# Changing a minibinder against an NlpC/P60 family protein

The starting design is a 66-residue minibinder with three helices. It lays its first helix across the target, an NlpC/P60 family protein from Anaerospora, with support from its second.

Target sequence: MVRQDNNFIGIPWKFNGRDKNSGVDCIGLLVEFYKIHQWQPSFDDGKLIDREWFVKEKYRMLRYFIKYFEKTRSIAALEYGDIVLFEVYGEHHTGIYLEYDKFLSTFPPKNAAVTSSSFIDRLSYWGQFFVCGFKRRKAGE

Starting design: MKLSDLSEKEQAIKRILYLAAQIAIEEGKPIEEFLDFVKDQAEKNGMDPKELYKVFKKLYKKEFKN

Modelled complex:
């Protein structure tokens, strides 16, 4: 079994990006990560996001997670590929759990002069902001 | 606790503060409210708030000048 973590570090943030070789947004990161692992769901609902995606998409993505995943408040229940949800300064932020206190994430640049890329950080360092996890469904996948 | 561990934690806290700064600017929150958040995070994590203020004060000054 070959882990793909290092292949997802430093990917440029790209609005509506769905290709890890050229850039991804928050949805694109999830899509590419699950695609390379051949996991479901695909996250591809056939729709693009607009430039205000962080307002519109947080509720759409959250409803999607609730529908297709199993919510847990336990960090100990998290497994590789599960979704982690944080709340920072009043806004939700998502990542992908990688085991061993690590998670993969990205966030959009603040302005055109700020480079944003995918990164790995430690879940424990973000611990005060942790809200819940969404466990990946494994049966019939 | 090793120096390398402090460096990684400091990097994580700086990422969190950059995200919070982005939110504060987009929502038009007062810079004083954000700087109080920076101070709180610095104290909780054993970091020097004055050094963190320098980075974020400079960033905020440019973003709120208009």
């Amino acid at each position: 079994m070959v882990r793909q973590d290092n292949n997802f570090i430093g990917i440029p943030w790209k609005f509506n990006g769905r290709d890890k070789n050229s850039g991804v947004d928050c949805i694109g990161l999830l899509v590419e990560f699950y695609k390379i692992h051949q996991w479901q769901p695909s996250f591809d609902d056939g729709k693009l996001i607009d430039r205000e995606w962080f307002v519109k998409e947080k509720y759409r993505m959250l409803r999607y997670f609730i529908k297709y995943f199993e919510k847990t408040r336990s960090i100990a229940a998290l497994e590789y590929g599960d979704i982690v949800l944080f709340e920072v300064y009043g806004e939700h932020h998502t990542g992908i759990y990688l085991e061993y206190d690590k998670f993969l994430s990205t966030f959009p640049p603040k302005n055109a002069a700020v480079t944003s890329s995918s990164f790995i950080d430690r879940l424990s360092y973000w611990g005060q902001f942790f809200v819940c996890g969404f466990k990946r469904r494994k049966a019939g996948e | 606790m090793k120096l390398s561990d402090l460096s990684e934690k400091e990097q994580a806290i700086k990422r969190i503060l950059y995200l919070a700064a982005q939110i504060a600017i987009e929502e038009g929150k007062p810079i004083e409210e954000f700087l109080d958040f920076v101070k709180d995070q610095a104290e909780k994590n054993g970091m020097d708030p004055k050094e963190l203020y320098k980075v974020f004060k400079k960033l905020y000054k440019k973003e709120f000048k208009n």

In the middle of the interface, binder I16 and L19 meet a largely hydrophobic patch formed by target V88, H93, W126 and F129. To one side, binder A20, I23, A24, K29 and F37 surround target Y89. To the other, binder K9 and A12 lie against target Y125, while binder E8 and R15 form salt bridges with target R122 and D121, respectively. All structures, and all verdicts on binding, come from computation rather than measurement.

1. Taking the starting design as the baseline, what does K14Y do to a first-helix position with no lasting target contact? The modelled interaction gets stronger, and this mutant becomes the baseline. The tyrosine makes no lasting contact either, so the contacts do not explain the gain.

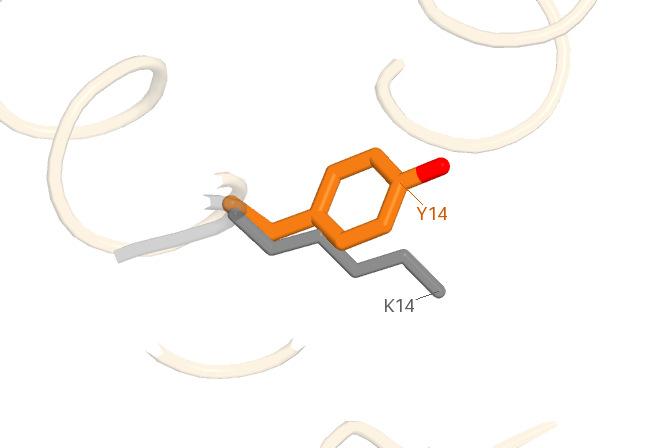
K14Y, with the old side chain gray and the new one orange; target residues, blue in other close-ups, are too distant to be drawn. Dashes in these pictures mark polar contacts in a single prediction; the text goes by what most predictions agree on, which may be fewer bonds.

2. What follows from S7P, Y60H and K65L, at two loop positions and one in the third helix, none in steady contact with the target? By the model, this mutant is more likely to bind, and all three changes join the baseline. Binder H60 rests on target K110 and forms a backbone hydrogen bond with it, binder L65 meets target F107, and P7 stays out of contact. Binder Y18 also settles against target P109 and K110, while binder Q22 and I25 give up contacts with that loop. A better fit along the loop probably helps, though no single change can be credited.

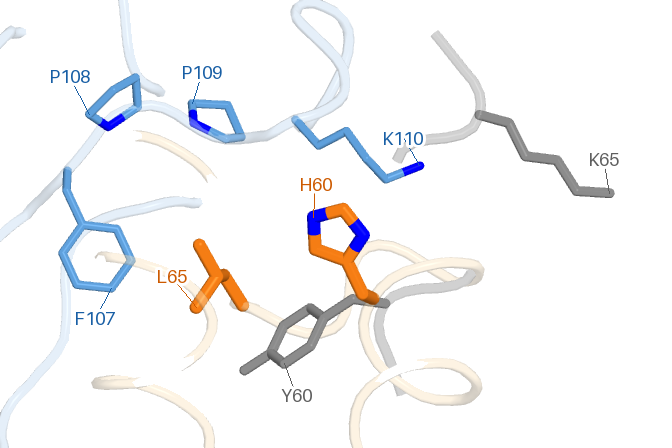
K65L and Y60H beside target F107, P108, P109 and K110, with the old binder overlaid on the new pose.

3. Binder L19 touches target V88, H93, F107 and W126, while binder E26 and E33 touch target F54 and Y89, respectively. How do L19F, E26G and E33F fare? The modelled interaction gets much weaker, and the baseline stands. F19 loses target W126, G26 loses target F54, and F33 only grazes target Y89. The ring at 19 may fit poorly, and glycine may loosen the helix, but these effects cannot be separated.

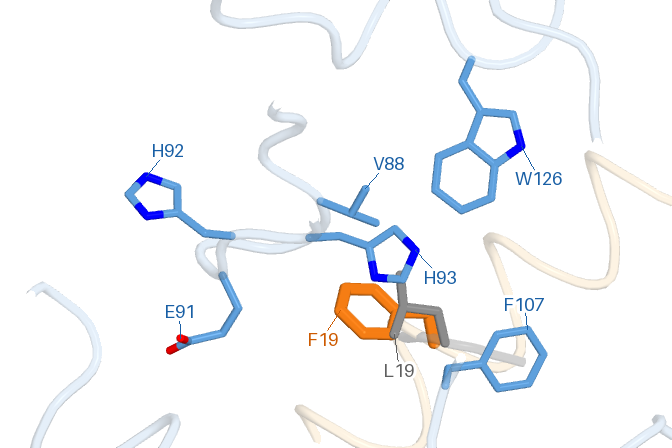
L19F among target V88, E91, H92, H93, F107 and W126.

4. What happens with A20G, E33D and H60Y, given that binder A20 and E33 lie against target Y89 and binder H60 holds target K110? Binding becomes less likely, by the model, so the changes are dropped. G20 hardly reaches Y89, although D33 makes a backbone hydrogen bond with it. Y60 lets go of K110, and binder Y18 loses its packing on that target loop. This undoes part of the second mutant's rearrangement, suggesting that histidine supports it, though the methyl lost at 20 may matter too.

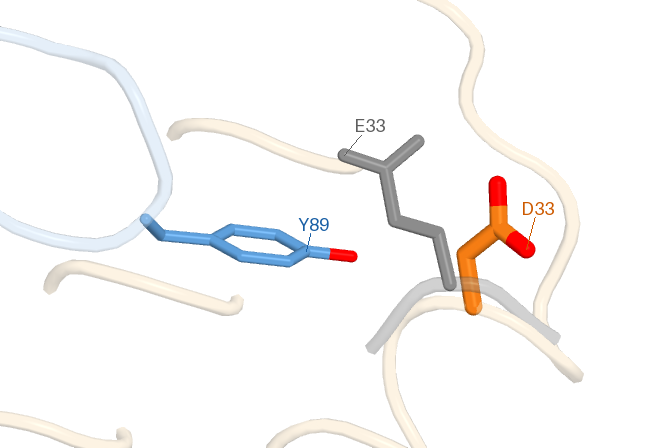
E33D beside target Y89.

5. Binder E8 pairs with target R122, binder E8 and K9 touch target Y125, and binder L65 touches target F107. What is the effect of E8D, K9E and L65Q? The modelled interaction weakens, leaving the baseline in place. E9 still lies on Y125, but D8 loses the salt bridge and Q65 leaves F107. Binder H60 and E63 also lose hydrogen bonds to target K110. Aspartate is plausibly too short for its partner, and glutamine too polar for an aromatic ring.

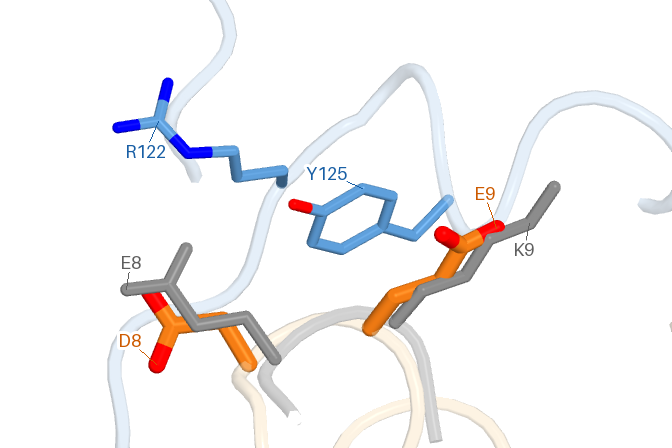
E8D and K9E beside target R122 and Y125.

6. How does A20Q fare where the binder's alanine sits against target Y89? This mutant is far less likely to bind, by the model, and is set aside. It has no reliable predicted placement, so its contacts are unknown. Glutamine probably needs more room than the tyrosine leaves.

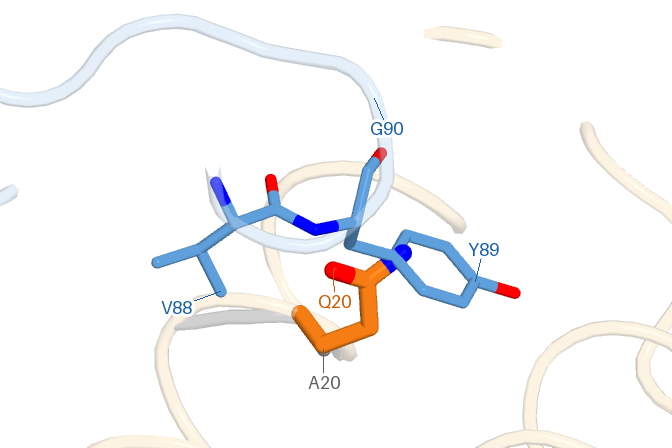
A20Q overlaid on the baseline pose, near target V88, Y89 and G90.

7. Binder A12 rests on target Y125. What does A12D do? The model makes binding much less likely and settles on no dependable arrangement, so alanine stays. A likely reason is that aspartate forces a larger, charged group against the aromatic ring, where shedding its water is costly.

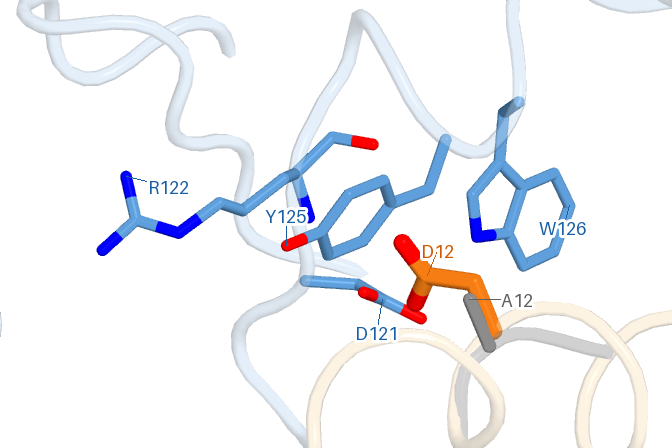
A12D overlaid on the baseline pose, near target D121, R122, Y125 and W126.

8. What comes of L19I, which rebranches the binder side chain touching target V88, H93, F107 and W126? The modelled interaction is essentially unchanged, and the baseline keeps leucine. I19 retains all those partners except H93, and binder N66 loses its hydrogen bond to target S116. The patch seems to tolerate another aliphatic side chain of the same size.

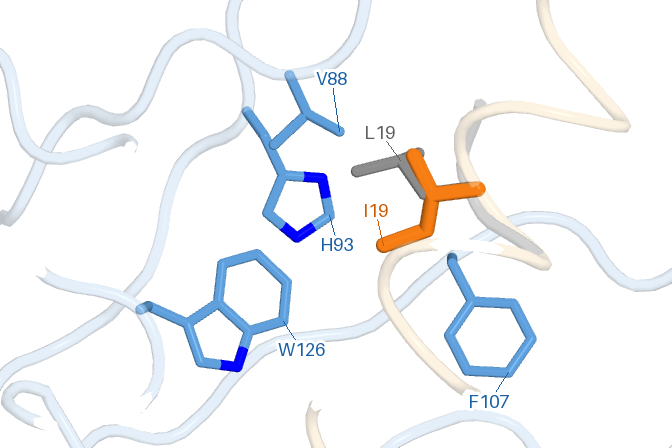
L19I among target V88, H93, F107 and W126.

9. With binder A20 and E33 on target Y89, and binder L65 on target F107, how do A20V, E33F and L65K turn out? A much weaker modelled interaction results, and none is kept. V20 and F33 both touch Y89, but binder A24 no longer does. K65 leaves F107, and binder Y18 loses its packing on target P109 and K110. Crowding around Y89 may add to a looser hold on that neighbouring loop.

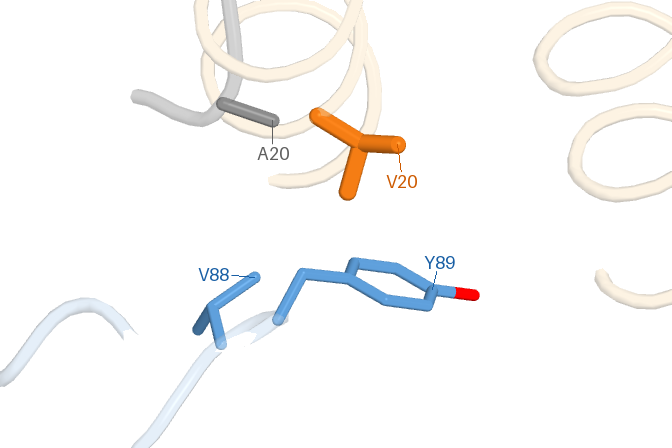
A20V beside target V88 and Y89.

10. Binder A24 also lies against target Y89, a helical turn beyond position 20. What does A24V do? The mutant is less likely to bind, by the model, and the baseline holds. Valine keeps the contact, but binder K29 loses its hydrogen bond to the Y89 backbone, and binder E8 and E27 slip off target Y125 and E91. The added bulk probably shifts the helix.

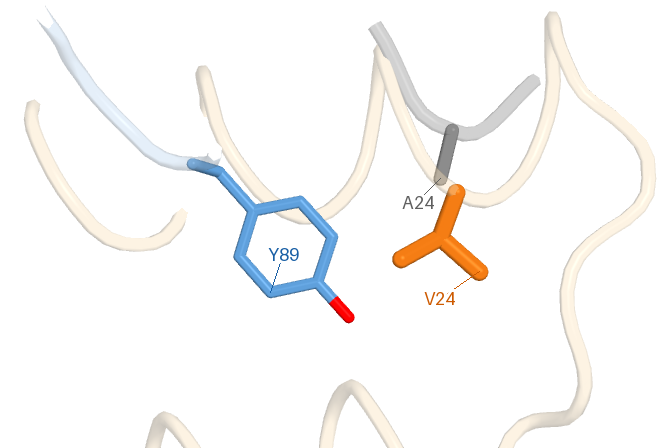
A24V beside target Y89.

11. Binder L19 sits among target V88, H93, F107 and W126, binder K44 grazes target Q128, and binder H60 holds target K110. What follows from L19V, K44E and H60R? Predicted binding becomes far less likely, and the changes are discarded. No trustworthy complex emerges to show why. Valine may underfill the central patch, but either of the other changes could be responsible.

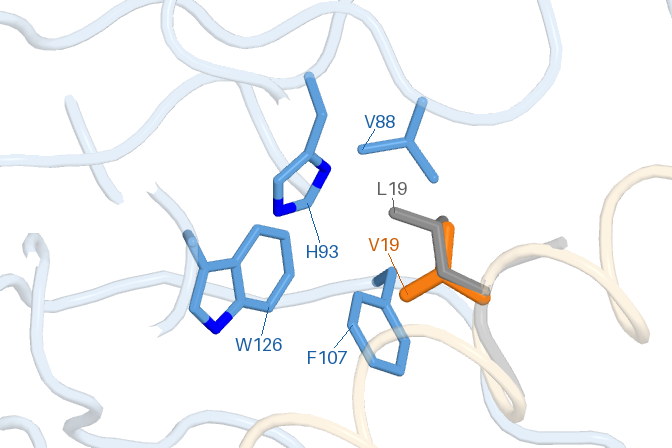
L19V overlaid on the baseline pose, among target V88, H93, F107 and W126.

12. What does A20V do alone, replacing the binder alanine against target Y89? The modelled interaction gets weaker, so alanine remains. V20 touches Y89, but binder A24 loses its contact with that residue and binder K29 its hydrogen bond. New contacts from binder Q22 and I25 to target P108 through K110 apparently do not compensate. Valine seems to prop the helix away from Y89. The ninth mutant's larger loss suggests that its other changes add a cost of their own.

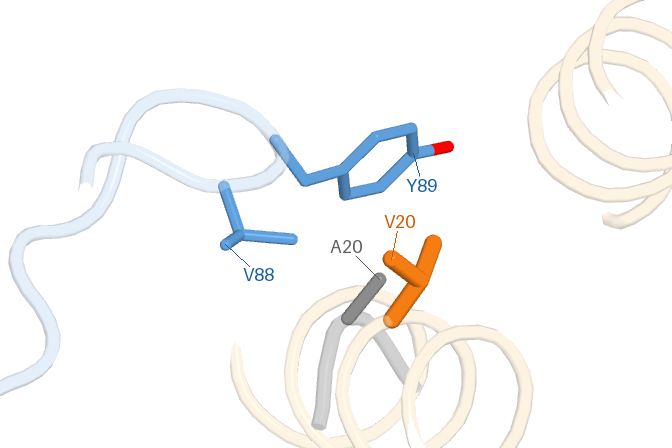
A20V with target V88 and Y89.

13. How does A20N fare, putting a polar amide where the binder's methyl meets target Y89? By the model, the mutant is much less likely to bind, and it is not adopted. Its placement is too uncertain to read contacts from. Both amides do worse here than valine, which suggests that polarity adds to the penalty for size.

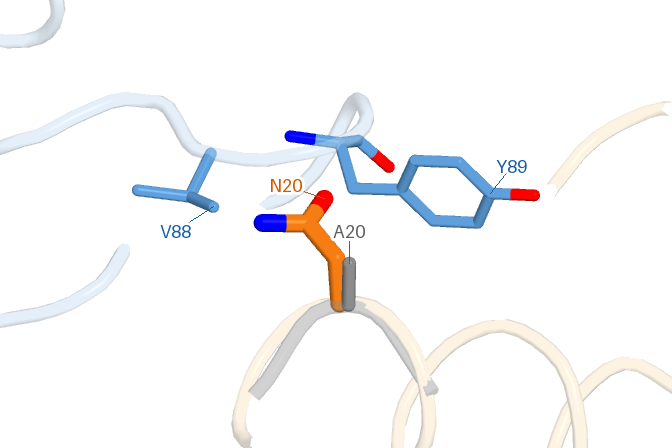
A20N overlaid on the baseline pose, near target V88 and Y89.

14. Binder K29 and N66 touch target Y89 and S116, respectively, and hydrogen-bond to their backbones, while binder L65 meets target F107. What do K29I, L65F and N66D do? They weaken the modelled interaction greatly, and the baseline is retained. I29 still touches Y89, but its side chain cannot donate a hydrogen bond. F65 and D66 have no steady partners, and binder Y18 loses packing on target P109 and K110. These losses probably outweigh the contacts gained elsewhere, such as binder F64 on target K110.

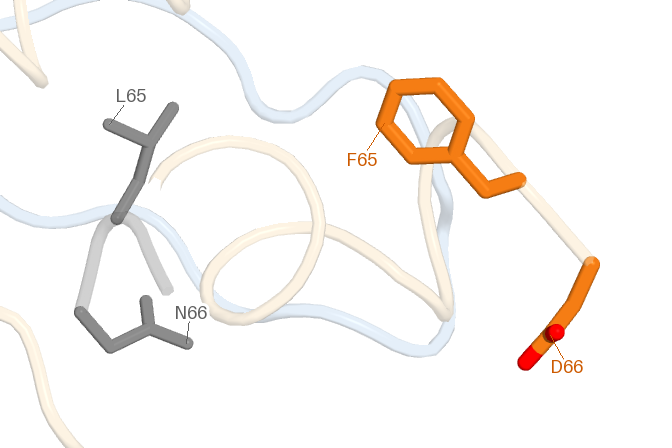
N66D and L65F, with the old binder overlaid on the new pose and no target residue near enough to draw.

15. Binder F37 touches target Y89 and F129, and binder Q41 hydrogen-bonds to target Q128. Binder E63 lies against target P109, K110, N111 and V114, bonding to the backbone of K110 and N111. What results from F37W, Q41L and E63L? Binding is less likely, by the model, and the changes are left behind. W37 adds target V88 and L41 meets F129, but the hydrogen bonds from 41 and 63 vanish, and L63 touches only K110. The extra hydrophobic contact seems a poor trade for those polar links.

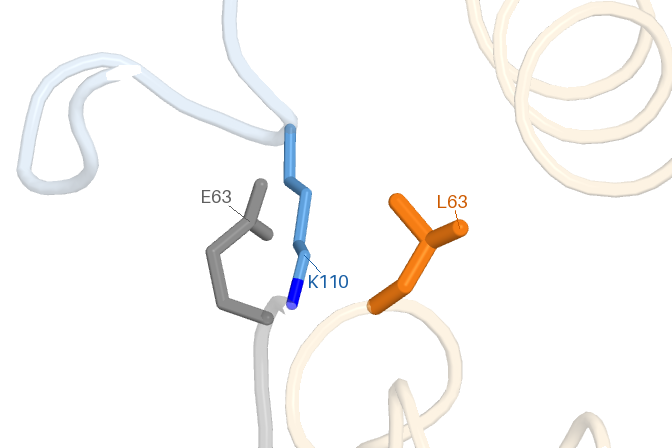
E63L beside target K110, with the old binder overlaid on the new pose.

16. Binder R15 lies on target F119 and pairs with target D121, while binder E33 and H60 engage target Y89 and K110. How do R15N, E33R and H60K fare? The model finds this mutant far less likely to bind, so the baseline stays. No convincing placement is found. Asparagine lacks arginine's reach and charge, making a lost salt bridge a plausible cause, though that change is not tested alone.

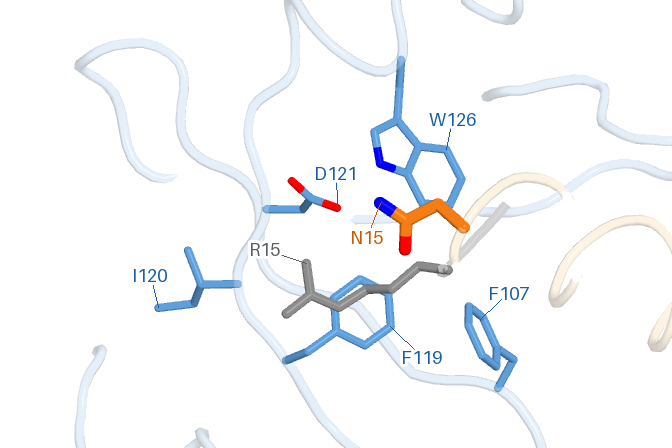
R15N overlaid on the baseline pose, near target F107, F119, I120, D121 and W126.

The best design is the second mutant, which carries S7P, K14Y, Y60H and K65L. Its modelled interaction is much stronger than the starting design's, and its interface is predicted with confidence.

Final design: MKLSDLPEKEQAIYRILYLAAQIAIEEGKPIEEFLDFVKDQAEKNGMDPKELYKVFKKLHKKEFLN

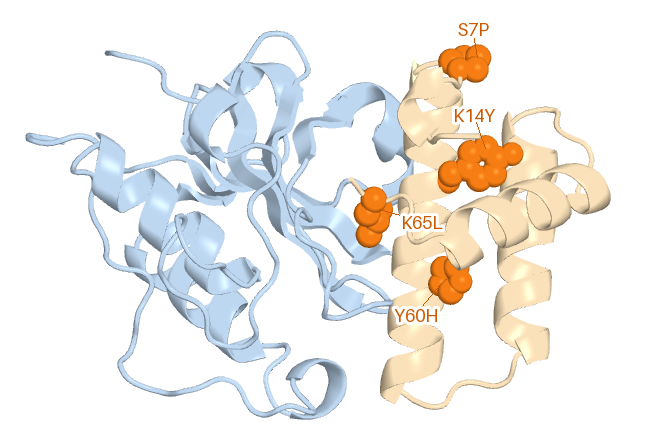
The final complex, with the target pale blue, the binder pale orange and the side chains that differ from the start as orange spheres.

Against this target, the predictions favor a helix with small nonpolar side chains facing the tyrosines: binder A12 against target Y125, and binder A20 and A24 against target Y89. At binder position 19, leucine or isoleucine suits the hydrophobic centre. Single changes argue against aspartate at 12, valine at 20 or 24, and especially amides at 20. Tyrosine is favored over lysine at 14, for reasons the contacts do not reveal.

Evidence for the edges comes from combined changes and is less certain. There the predictions favor keeping long charged side chains at binder 8 and 15 for target R122 and D121, and leucine at 65 for target F107. They also favor keeping the hydrogen bonds made by binder K29, Q41, H60, E63 and N66, and lean against shortening the salt-bridging residues or trading polar links for hydrophobic bulk.